The target is a heavy-metal-associated domain-containing protein from a Candidatus Fermentithermobacillaceae bacterium, and the sequence here may be just one domain of it.

Target sequence: MKTVDLKIKGMGCSHCEKRVADSLRKIGVLESTVSAKTGSARVTFDPAKISVDMLEKAVSDAGYQVIGVSEA

The binder is a 121-residue nanobody, numbered sequentially rather than by an antibody scheme.

Starting design: QVQLQESGGGLVQPGGSLRLSCAASGRTFGTIEDSWFRQAPGKEREFVAVAYRKYGLTFYADSVQGRFTVSRDDAKNTVYLQMNSLKPEDTAVYYCAIRIRLSSSSTQIYWGQGTQVTVSS

Structure prediction before any mutation:
């Protein structure tokens, strides 16, 4: 399992946190912690099943934009 | 159409090293990640390594972390897997794969045919 930090543009509220977390859960990540306060999400996933591209798409589907990805 | 050609497999003693190559040809413009998987007899295909081009991130399976290294020669359109300190449990057919972005919302993964690695005394 691997953990990354996503930098996310445009999150300003706790409603935003739930939308992003729900989208990540839908694609099958193992854990996520989303913070509108820091504009970030920490995501744990199986790299055999989920690519970083799929994480970006999940955030985009929630209505926000990933602007950076780094190892946690 | 995309073609991936693995090479470099073979028989090696425990503790030895091999370098696998994966030469890509055809329509490979737009590749966003390069990966390696392996499949031992009677087991499911398992993740070995992935390199994401956009963020410069490389992840390894825990079983190979510190022993295997992914690298790339852009001029040759070739990805390498350097395998050091090989163990009998590394015995498998090794597959390379690339993921190509087709549109803003879709990607396609392409697989090589595999190369056998056997670690045995």
């Amino acid at each position: 399992m691997k953990t990354v930090d996503l930098k996310i543009k445009g999150m300003g509220c706790s409603h935003c946190e739930k939308r992003v977390a729900d989208s990540l859960r839908k694609i099958g990540v193992l854990e996520s912690t989303v913070s509108a306060k820091t504009g970030s999400a920490r995501v744990t996933f199986d790299p055999a099943k989920i690519s970083v591209d799929m994480l970006e798409k999940a955030v985009s589907d929630a209505g926000y934009q990933v602007i950076g990805v780094s190892e946690a | 159409q995309v073609q991936l050609q693995e090479s470099g497999g073979g028989l090696v003693q425990p503790g030895g090293s091999l370098r696998l190559s994966c030469a890509a040809s055809g329509r490979t413009f737009g590749t966003i990640e390069d990966s390696w998987f392996r499949q031992a007899p009677g087991k499911e295909r398992e993740f070995v390594a992935v390199a994401y081009r956009k963020y410069g991130l490389t992840f390894y399976a825990d079983s190979v972390q510190g022993r295997f290294t992914v690298s790339r020669d852009d001029a040759k359109n070739t990805v390498y897997l350097q395998m050091n300190s090989l163990k009998p449990e590394d015995t498998a057919v090794y597959y390379c794969a690339i993921r190509i972005r087709l549109s803003s919302s879709s990607t396609q993964i392409y697989w090589g045919q595999g190369t056998q690695v056997t670690v045995s005394s």

The site on the target spans a helical stretch (Val52 to Glu56), the loop before it (Pro47 to Ser51), and strand residues Lys2, Val4, Phe45 and Val66 to Glu71. None of these binders has been made or tested, so the structures and binding effects alike are computed. Each candidate is built on the working design, the best so far, and compared with it.

## Candidate 1: CDR2 and CDR3

Q: What does Y52W/Y55D/R101A/S105A do to the starting design?

A: It underperforms badly in silico, and the model cannot place it reliably. In the starting design, Tyr52 rests on the target's Ser51 and Val52, Tyr55 covers Val52, Gly68 and Val69 while hydrogen-bonding to Glu56, and Arg101 forms a salt bridge with Asp53. Ser105 only grazes the target. With so much altered, no single mutation can be blamed.

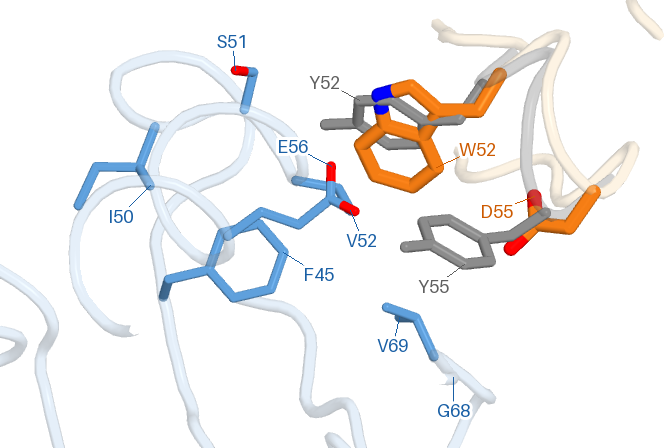
Y52W and Y55D overlaid on the earlier pose near target Ser51, Val52 and Glu56, with old side chains gray, new ones orange and target residues blue. These views use one predicted model apiece and draw its polar contacts as dashes; the text counts only contacts that most of the models share.

## Candidate 2: positions 59 and 107

Q: How does F59E/T107L fare?

A: The pair is predicted to be severely damaging, and no dependable binding mode emerges. The binder's Phe59 normally lies against the target's Lys2, Val4 and Glu71, while Thr107 just brushes Asp53. A carboxylate may be unwelcome beside Val4 and Glu71, though the two mutations are not separated here.

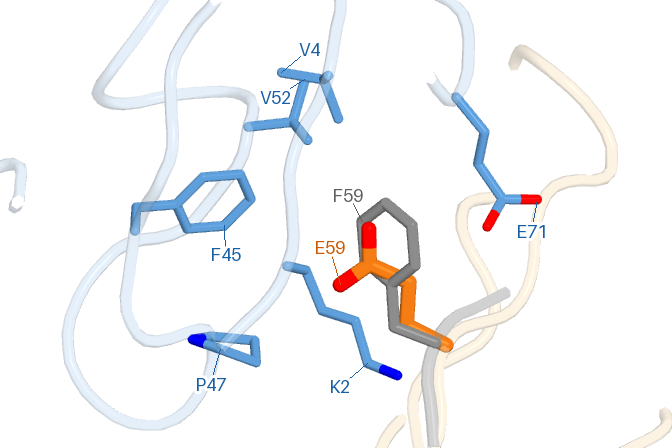
F59E overlaid on the earlier pose, with target Lys2, Val4 and Glu71.

## Candidate 3: position 55

Q: What happens with Y55E alone?

A: By the model, it is far less likely to bind, and its placement becomes uncertain. Glutamate removes the ring that covers the target's Val52, Gly68 and Val69. It would also bring a negative charge toward the target's Glu56, where tyrosine offers a hydrogen bond. Both effects plausibly contribute.

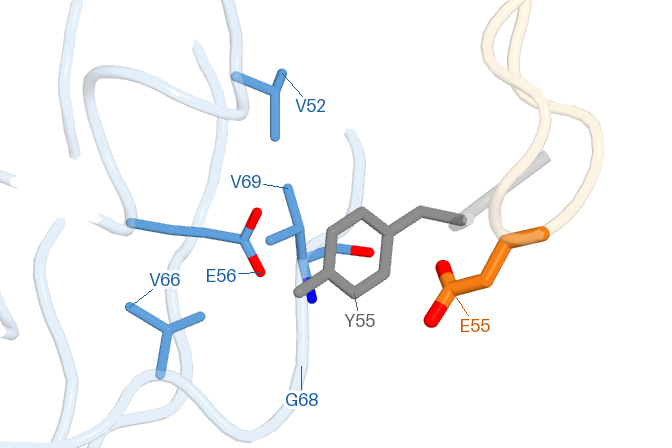
Y55E overlaid on the earlier pose, with target Val52, Glu56, Gly68 and Val69.

## Candidate 4: position 32

Q: Does I32L, in CDR1, make a difference?

A: It is predicted to be tolerated, with no clear gain. Leucine leans on the target's Asp53 just as isoleucine does, so the branching of this side chain seems to matter little. The working design keeps Ile32.

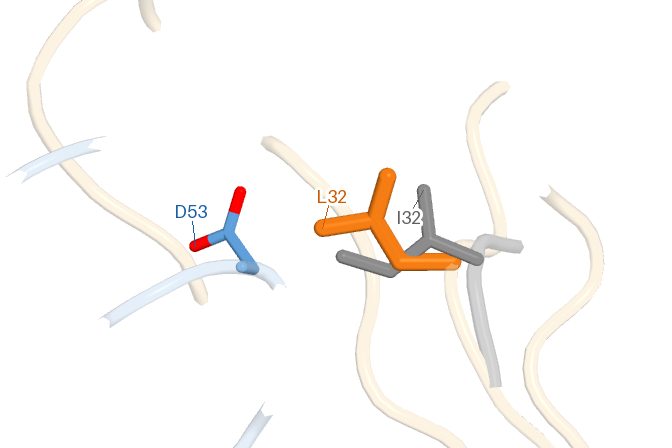
I32L beside target Asp53.

## Candidate 5: position 99

Q: What is the effect of R99Y in CDR3?

A: It is predicted to destabilize the complex greatly. Arg99 makes only glancing contact with the target's Ser51, and tyrosine finds no lasting partner, although the binder's Thr107 gains a hydrogen bond to Asp53. These contacts do not explain so large a loss. Arginine may shape the loop or supply useful charge near the acidic helix.

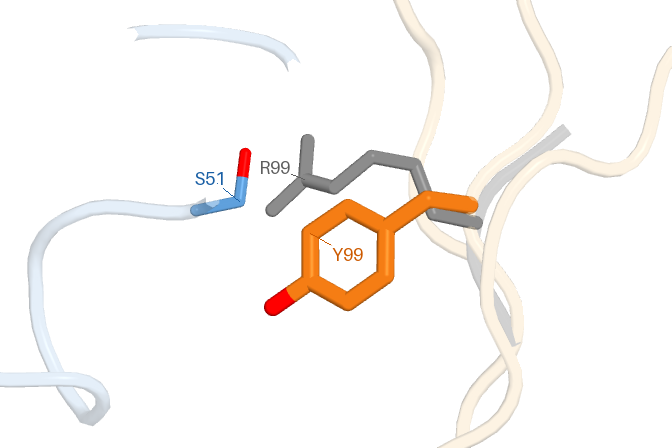
R99Y beside target Ser51.

## Candidate 6: CDR2 and position 99

Q: How does the model treat Y52W/K54L/Y55A/R99N?

A: This candidate underperforms by a wide margin in silico and has no trustworthy pose. Leucine cannot reproduce Lys54's salt bridge to the target's Glu56, and alanine offers neither the surface nor the hydrogen bond of Tyr55. That leaves Glu56 without those partners, a plausible cause, but the binder's Tyr52 and Arg99 change too.

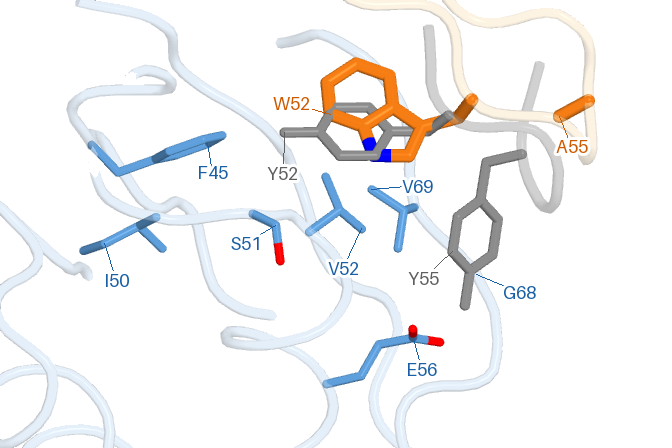
Y52W and Y55A overlaid on the earlier pose, with target Ser51, Val52, Glu56 and Val69.

## Candidate 7: position 105

Q: What does S105K do in CDR3?

A: In silico, it performs about as well as the working design. Serine and lysine both merely skim the target's Lys57, so the position appears too peripheral for the added charge to matter. The mutation is not kept.

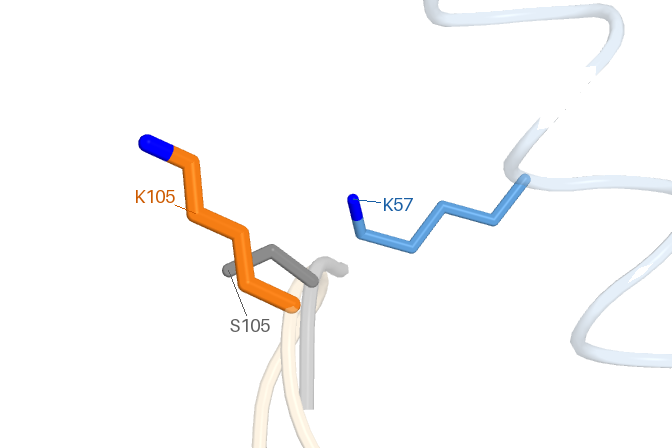
S105K beside target Lys57.

## Candidate 8: positions 52 and 59

Q: What follows from Y52I/F59N?

A: Binding becomes much less likely, by the model, which settles on no convincing arrangement. Isoleucine replaces the ring over the target's Ser51 and Val52, while small, polar asparagine replaces the one against Lys2, Val4 and Glu71. Lost surface coverage is a reasonable explanation, at either position or both.

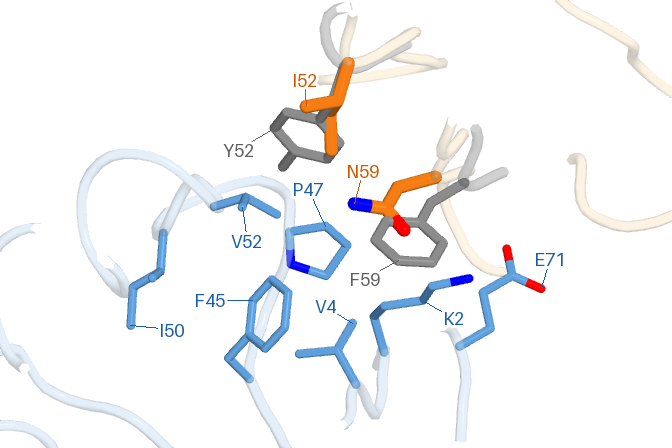
F59N and Y52I, with target Lys2, Val4, Val52 and Glu71.

## Candidate 9: positions 54 and 109

Q: How does K54R/I109V compare?

A: Both are predicted to be tolerated, leaving the outcome essentially level. Arginine preserves lysine's salt bridge with the target's Glu56, suggesting that either positive side chain serves. Binder residue 109 has no persistent target contact in either form. The starting design remains the working design.

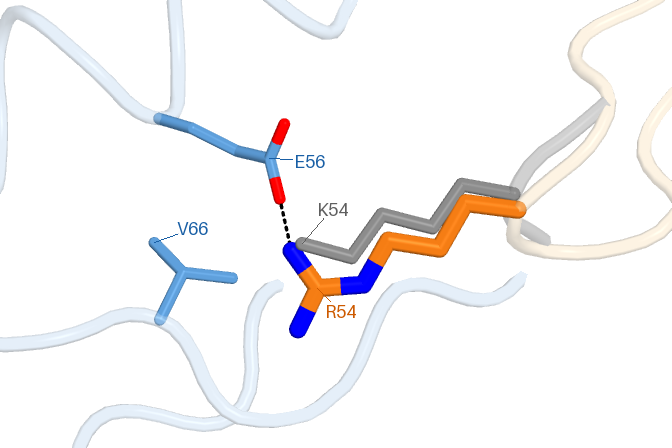
K54R with target Glu56 and Val66.

## Candidate 10: positions 55 and 101

Q: What does Y55W/R101K bring?

A: It outperforms the working design in silico and replaces it. Tryptophan keeps the hydrogen bond to the target's Glu56 and the contacts with Gly68 and Val69, and gives up Val52 to reach Val66 and Ile67. Lys101 maintains the salt bridge to Asp53. The broad indole ring, which carries its own hydrogen-bond donor, is a plausible source of the gain, but neither mutation is tested alone.

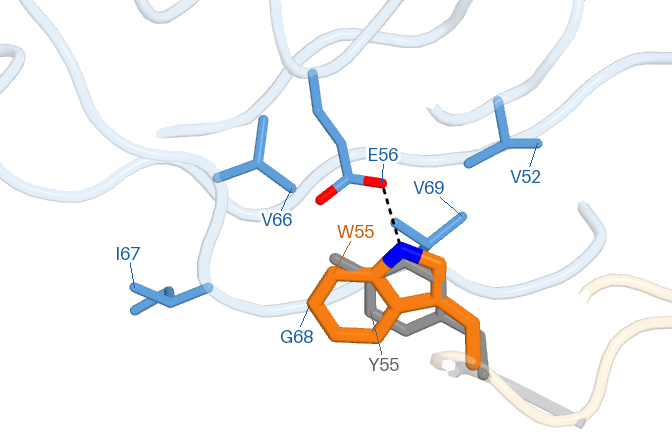
Y55W with target Glu56 and Val66 through Val69.

## Candidate 11: CDR1 and CDR3

Q: What about I32L/S106G/T107R/I109T?

A: The set is predicted to be advantageous, and all four mutations join the working design. Where Thr107 hardly reached the target's Asp53, Arg107 lies against it and forms a salt bridge. The binder's Arg99 now pairs with Asp53 too, while Lys101 lets go. Leu32 keeps its predecessor's contact, and residues 106 and 109 still make no stable ones. The new arrangement of positive charge may explain the gain, though the credit belongs to the group.

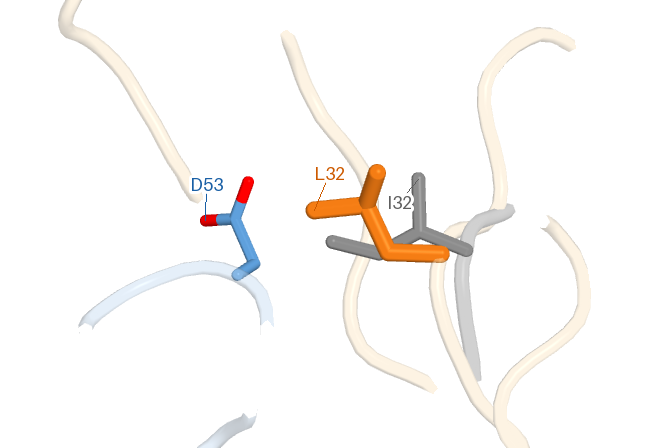
I32L beside target Asp53.

## Candidate 12: along CDR2

Q: How does K54N/W55F/L57Y/F59Y perform?

A: It is predicted to destabilize the complex severely. Asn54 reduces the salt bridge with the target's Glu56 to a hydrogen bond, and Phe55 still covers Val66 to Val69 but loses Glu56 altogether. Tyr57 extends leucine's contacts with Val69 and Ser70 to Val4, Val52 and Glu71, while Tyr59 trades Val4 and Glu71 for Phe45 and Val52. The binder's Glu33 also gains hydrogen bonds to the helix backbone. These additions apparently fail to offset the looser hold on Glu56 or the shifted fit.

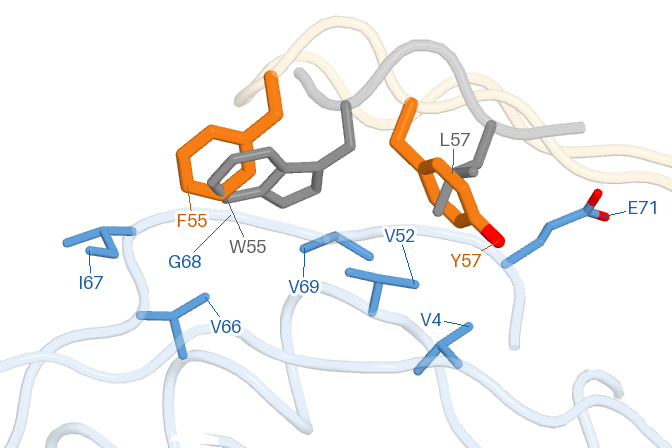
W55F and L57Y, with target Val4, Val52, Val66 through Val69, and Glu71.

## Candidate 13: position 33

Q: What does E33M change in CDR1?

A: It underperforms in silico. Glu33 hydrogen-bonds to the target's Ser51, whereas methionine can only rest against it. The binder's Tyr52 picks up a hydrogen bond to the Val52 backbone, seemingly not enough to compensate. Ser51 appears to prefer a polar partner here, and Glu33 stays.

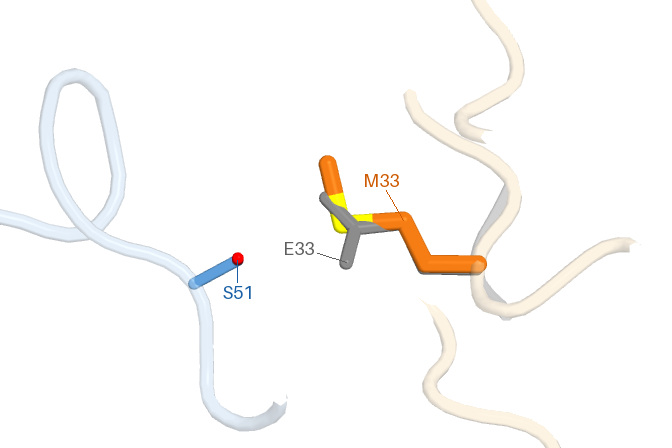
E33M beside target Ser51.

## Candidate 14: position 57

Q: What is the result of L57G in CDR2?

A: The model finds it far less likely to bind. Leucine sits against the target's Val69 and Ser70, and glycine has no side chain to do so. The binder's Phe59 picks up Ser70, but Phe47 loses the target's Ala48 and Tyr52 loses Ser51. This suggests that Leu57 helps seat the wider binding face.

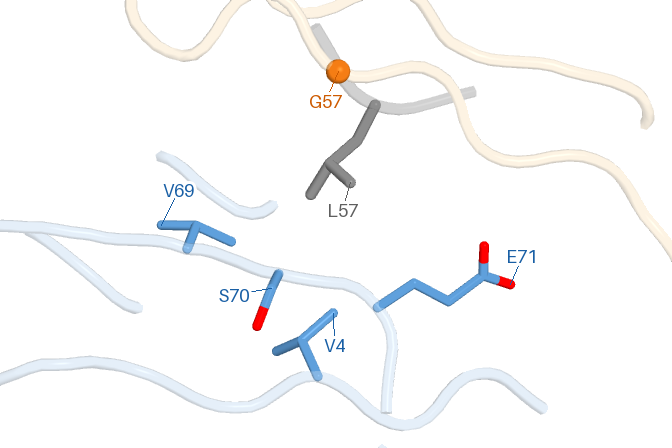
L57G with target Val4, Val69, Ser70 and Glu71.

## Candidate 15: position 55

Q: How does W55I fare?

A: It is predicted to be highly damaging. Isoleucine touches only the target's Val52 and Val69, giving up tryptophan's hydrogen bond to Glu56 and its spread over Val66 to Gly68. Nearby, the binder's Lys54 loses its salt bridge and Leu57 slips off Val69. Hydrophobicity alone seems insufficient at this position.

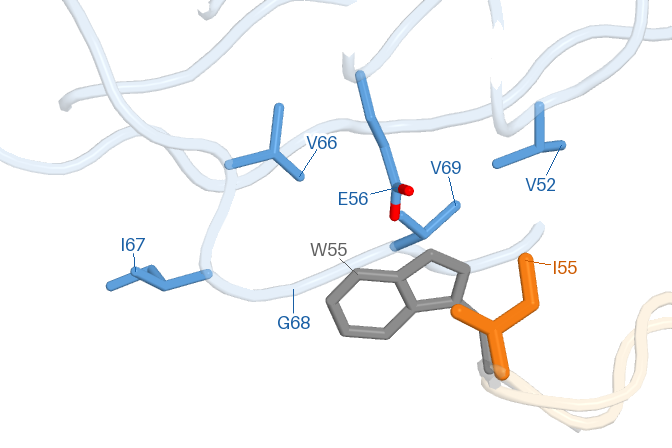
W55I with target Val52, Glu56 and Val66 through Val69.

## Candidate 16: position 57

Q: What does L57P do?

A: This candidate falls far short of the working design in silico. Proline contacts the target's Glu71 in place of Val69 and Ser70. Its short ring probably covers the strand less well, and its constrained backbone may distort CDR2.

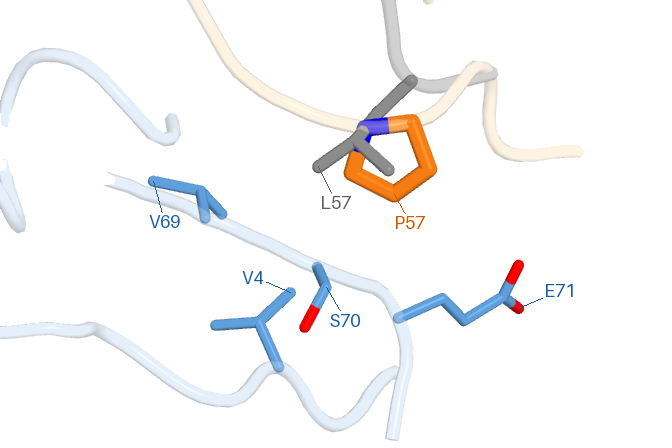
L57P with target Val4, Val69, Ser70 and Glu71.

## Candidate 17: position 59

Q: What is the effect of F59L in CDR2?

A: It is predicted to stabilize the complex and enters the working design. Leucine meets the same target residues as phenylalanine: Lys2, Val4 and Glu71. Around it, the binder's Leu57 exchanges Val69 for Glu71, Phe47 leaves Ala48, and Glu33 comes near the like-charged Asp53. The contacts give no obvious reason for the gain, though a smaller nonpolar side chain may fit more comfortably.

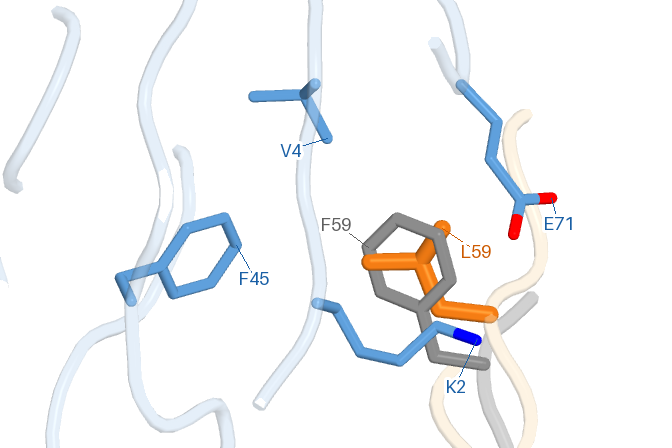
F59L with target Lys2, Val4, Phe45 and Glu71.

## Candidate 18: position 52

Q: How does Y52M compare?

A: By the model, it is less likely to bind. Methionine retains the target's Val52 but not Ser51. The binder's Glu33 moves its hydrogen bond from Ser51 to the Val52 backbone and draws away from Asp53, while Arg99 bonds to Ser51 and Leu57 loses Glu71. Tyrosine's flat ring may organize this junction of loop and helix better than a flexible chain, so it stays.

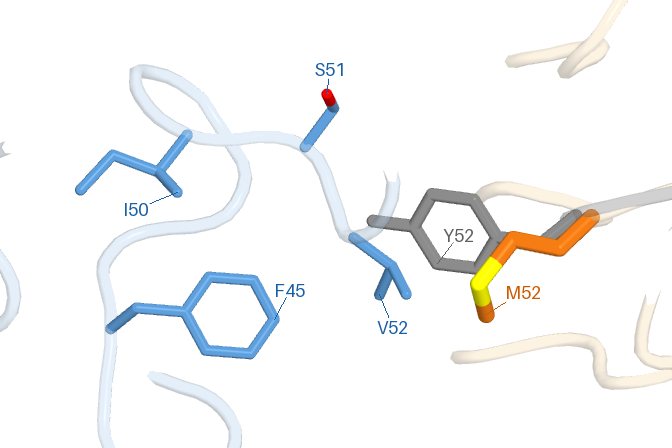
Y52M with target Phe45, Ile50, Ser51 and Val52.

## Candidate 19: CDR1 and CDR2

Q: What comes of E33L/Y52W/L57Y/L59Q?

A: The combination underperforms heavily in silico. Leu33 rests on the target's Asp53 without glutamate's hydrogen bond to Ser51. Trp52 also leaves Ser51, spreading over Val52, Asp53, Glu56 and Val69. Tyr57 adds Val4 and Val69, but Gln59 retains only Lys2, and the binder's Trp55 loses its hydrogen bond to Glu56. The larger rings may displace useful polar contacts, although no mutation is isolated.

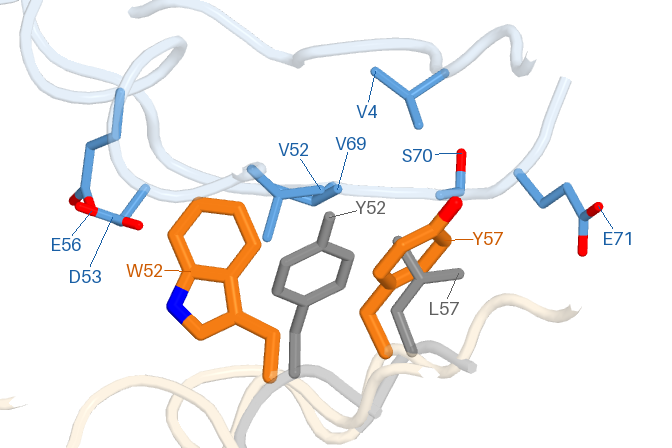
Y52W and L57Y, with target Val4, Val52, Asp53, Glu56 and Val69 through Glu71.

## The final design

The best design overall is candidate 17, which carries I32L/Y55W/F59L/R101K/S106G/T107R/I109T. It far outperforms the starting design in silico, and the model is confident in its interface.

Final design: QVQLQESGGGLVQPGGSLRLSCAASGRTFGTLEDSWFRQAPGKEREFVAVAYRKWGLTLYADSVQGRFTVSRDDAKNTVYLQMNSLKPEDTAVYYCAIRIKLSSSGRQTYWGQGTQVTVSS

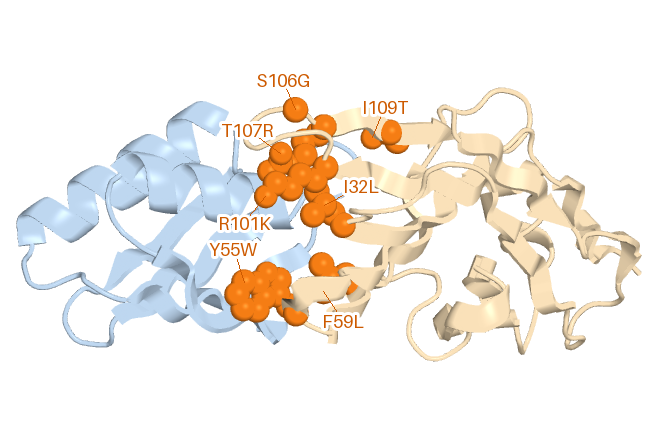
The whole final complex, with the target pale blue, the binder pale orange and side chains that differ from the start as orange spheres.

## What this target wants

The predictions favor an interface carried largely by CDR2. Binder position 55 does best with a large ring that can also donate a hydrogen bond, such as tryptophan covering the target's Val66 to Val69 while bonding to Glu56. They favor leucine at 57 and 59, against the strands around Val4, Ser70 and Glu71, and tyrosine at 52, over Ser51 and Val52.

The target's acidic helix is best met, in the model, by positive charge: lysine or arginine at binder position 54 for Glu56, and arginines at 99 and 107 for Asp53. The binder's Glu33 is worth keeping for its hydrogen bond to Ser51, despite the nearby like charge. In the framework, Phe37 and Phe47 rest on the target's Ala48 and Pro47, while Asp62 and the Tyr60 backbone engage Lys2, though none of these positions is varied. Positions 32, 105 and 109 accept the substitutions tried.

The predictions argue against glutamate or isoleucine at 55, glycine or proline at 57, methionine at 33 or 52, and tyrosine at 99. Polar residues at 59 and extra bulk at 52 or 57 also look risky, but appear only alongside other mutations. Covering more of the target does not by itself improve predicted binding, and the favored designs pair a close nonpolar fit with polar partners for Ser51, Asp53 and Glu56.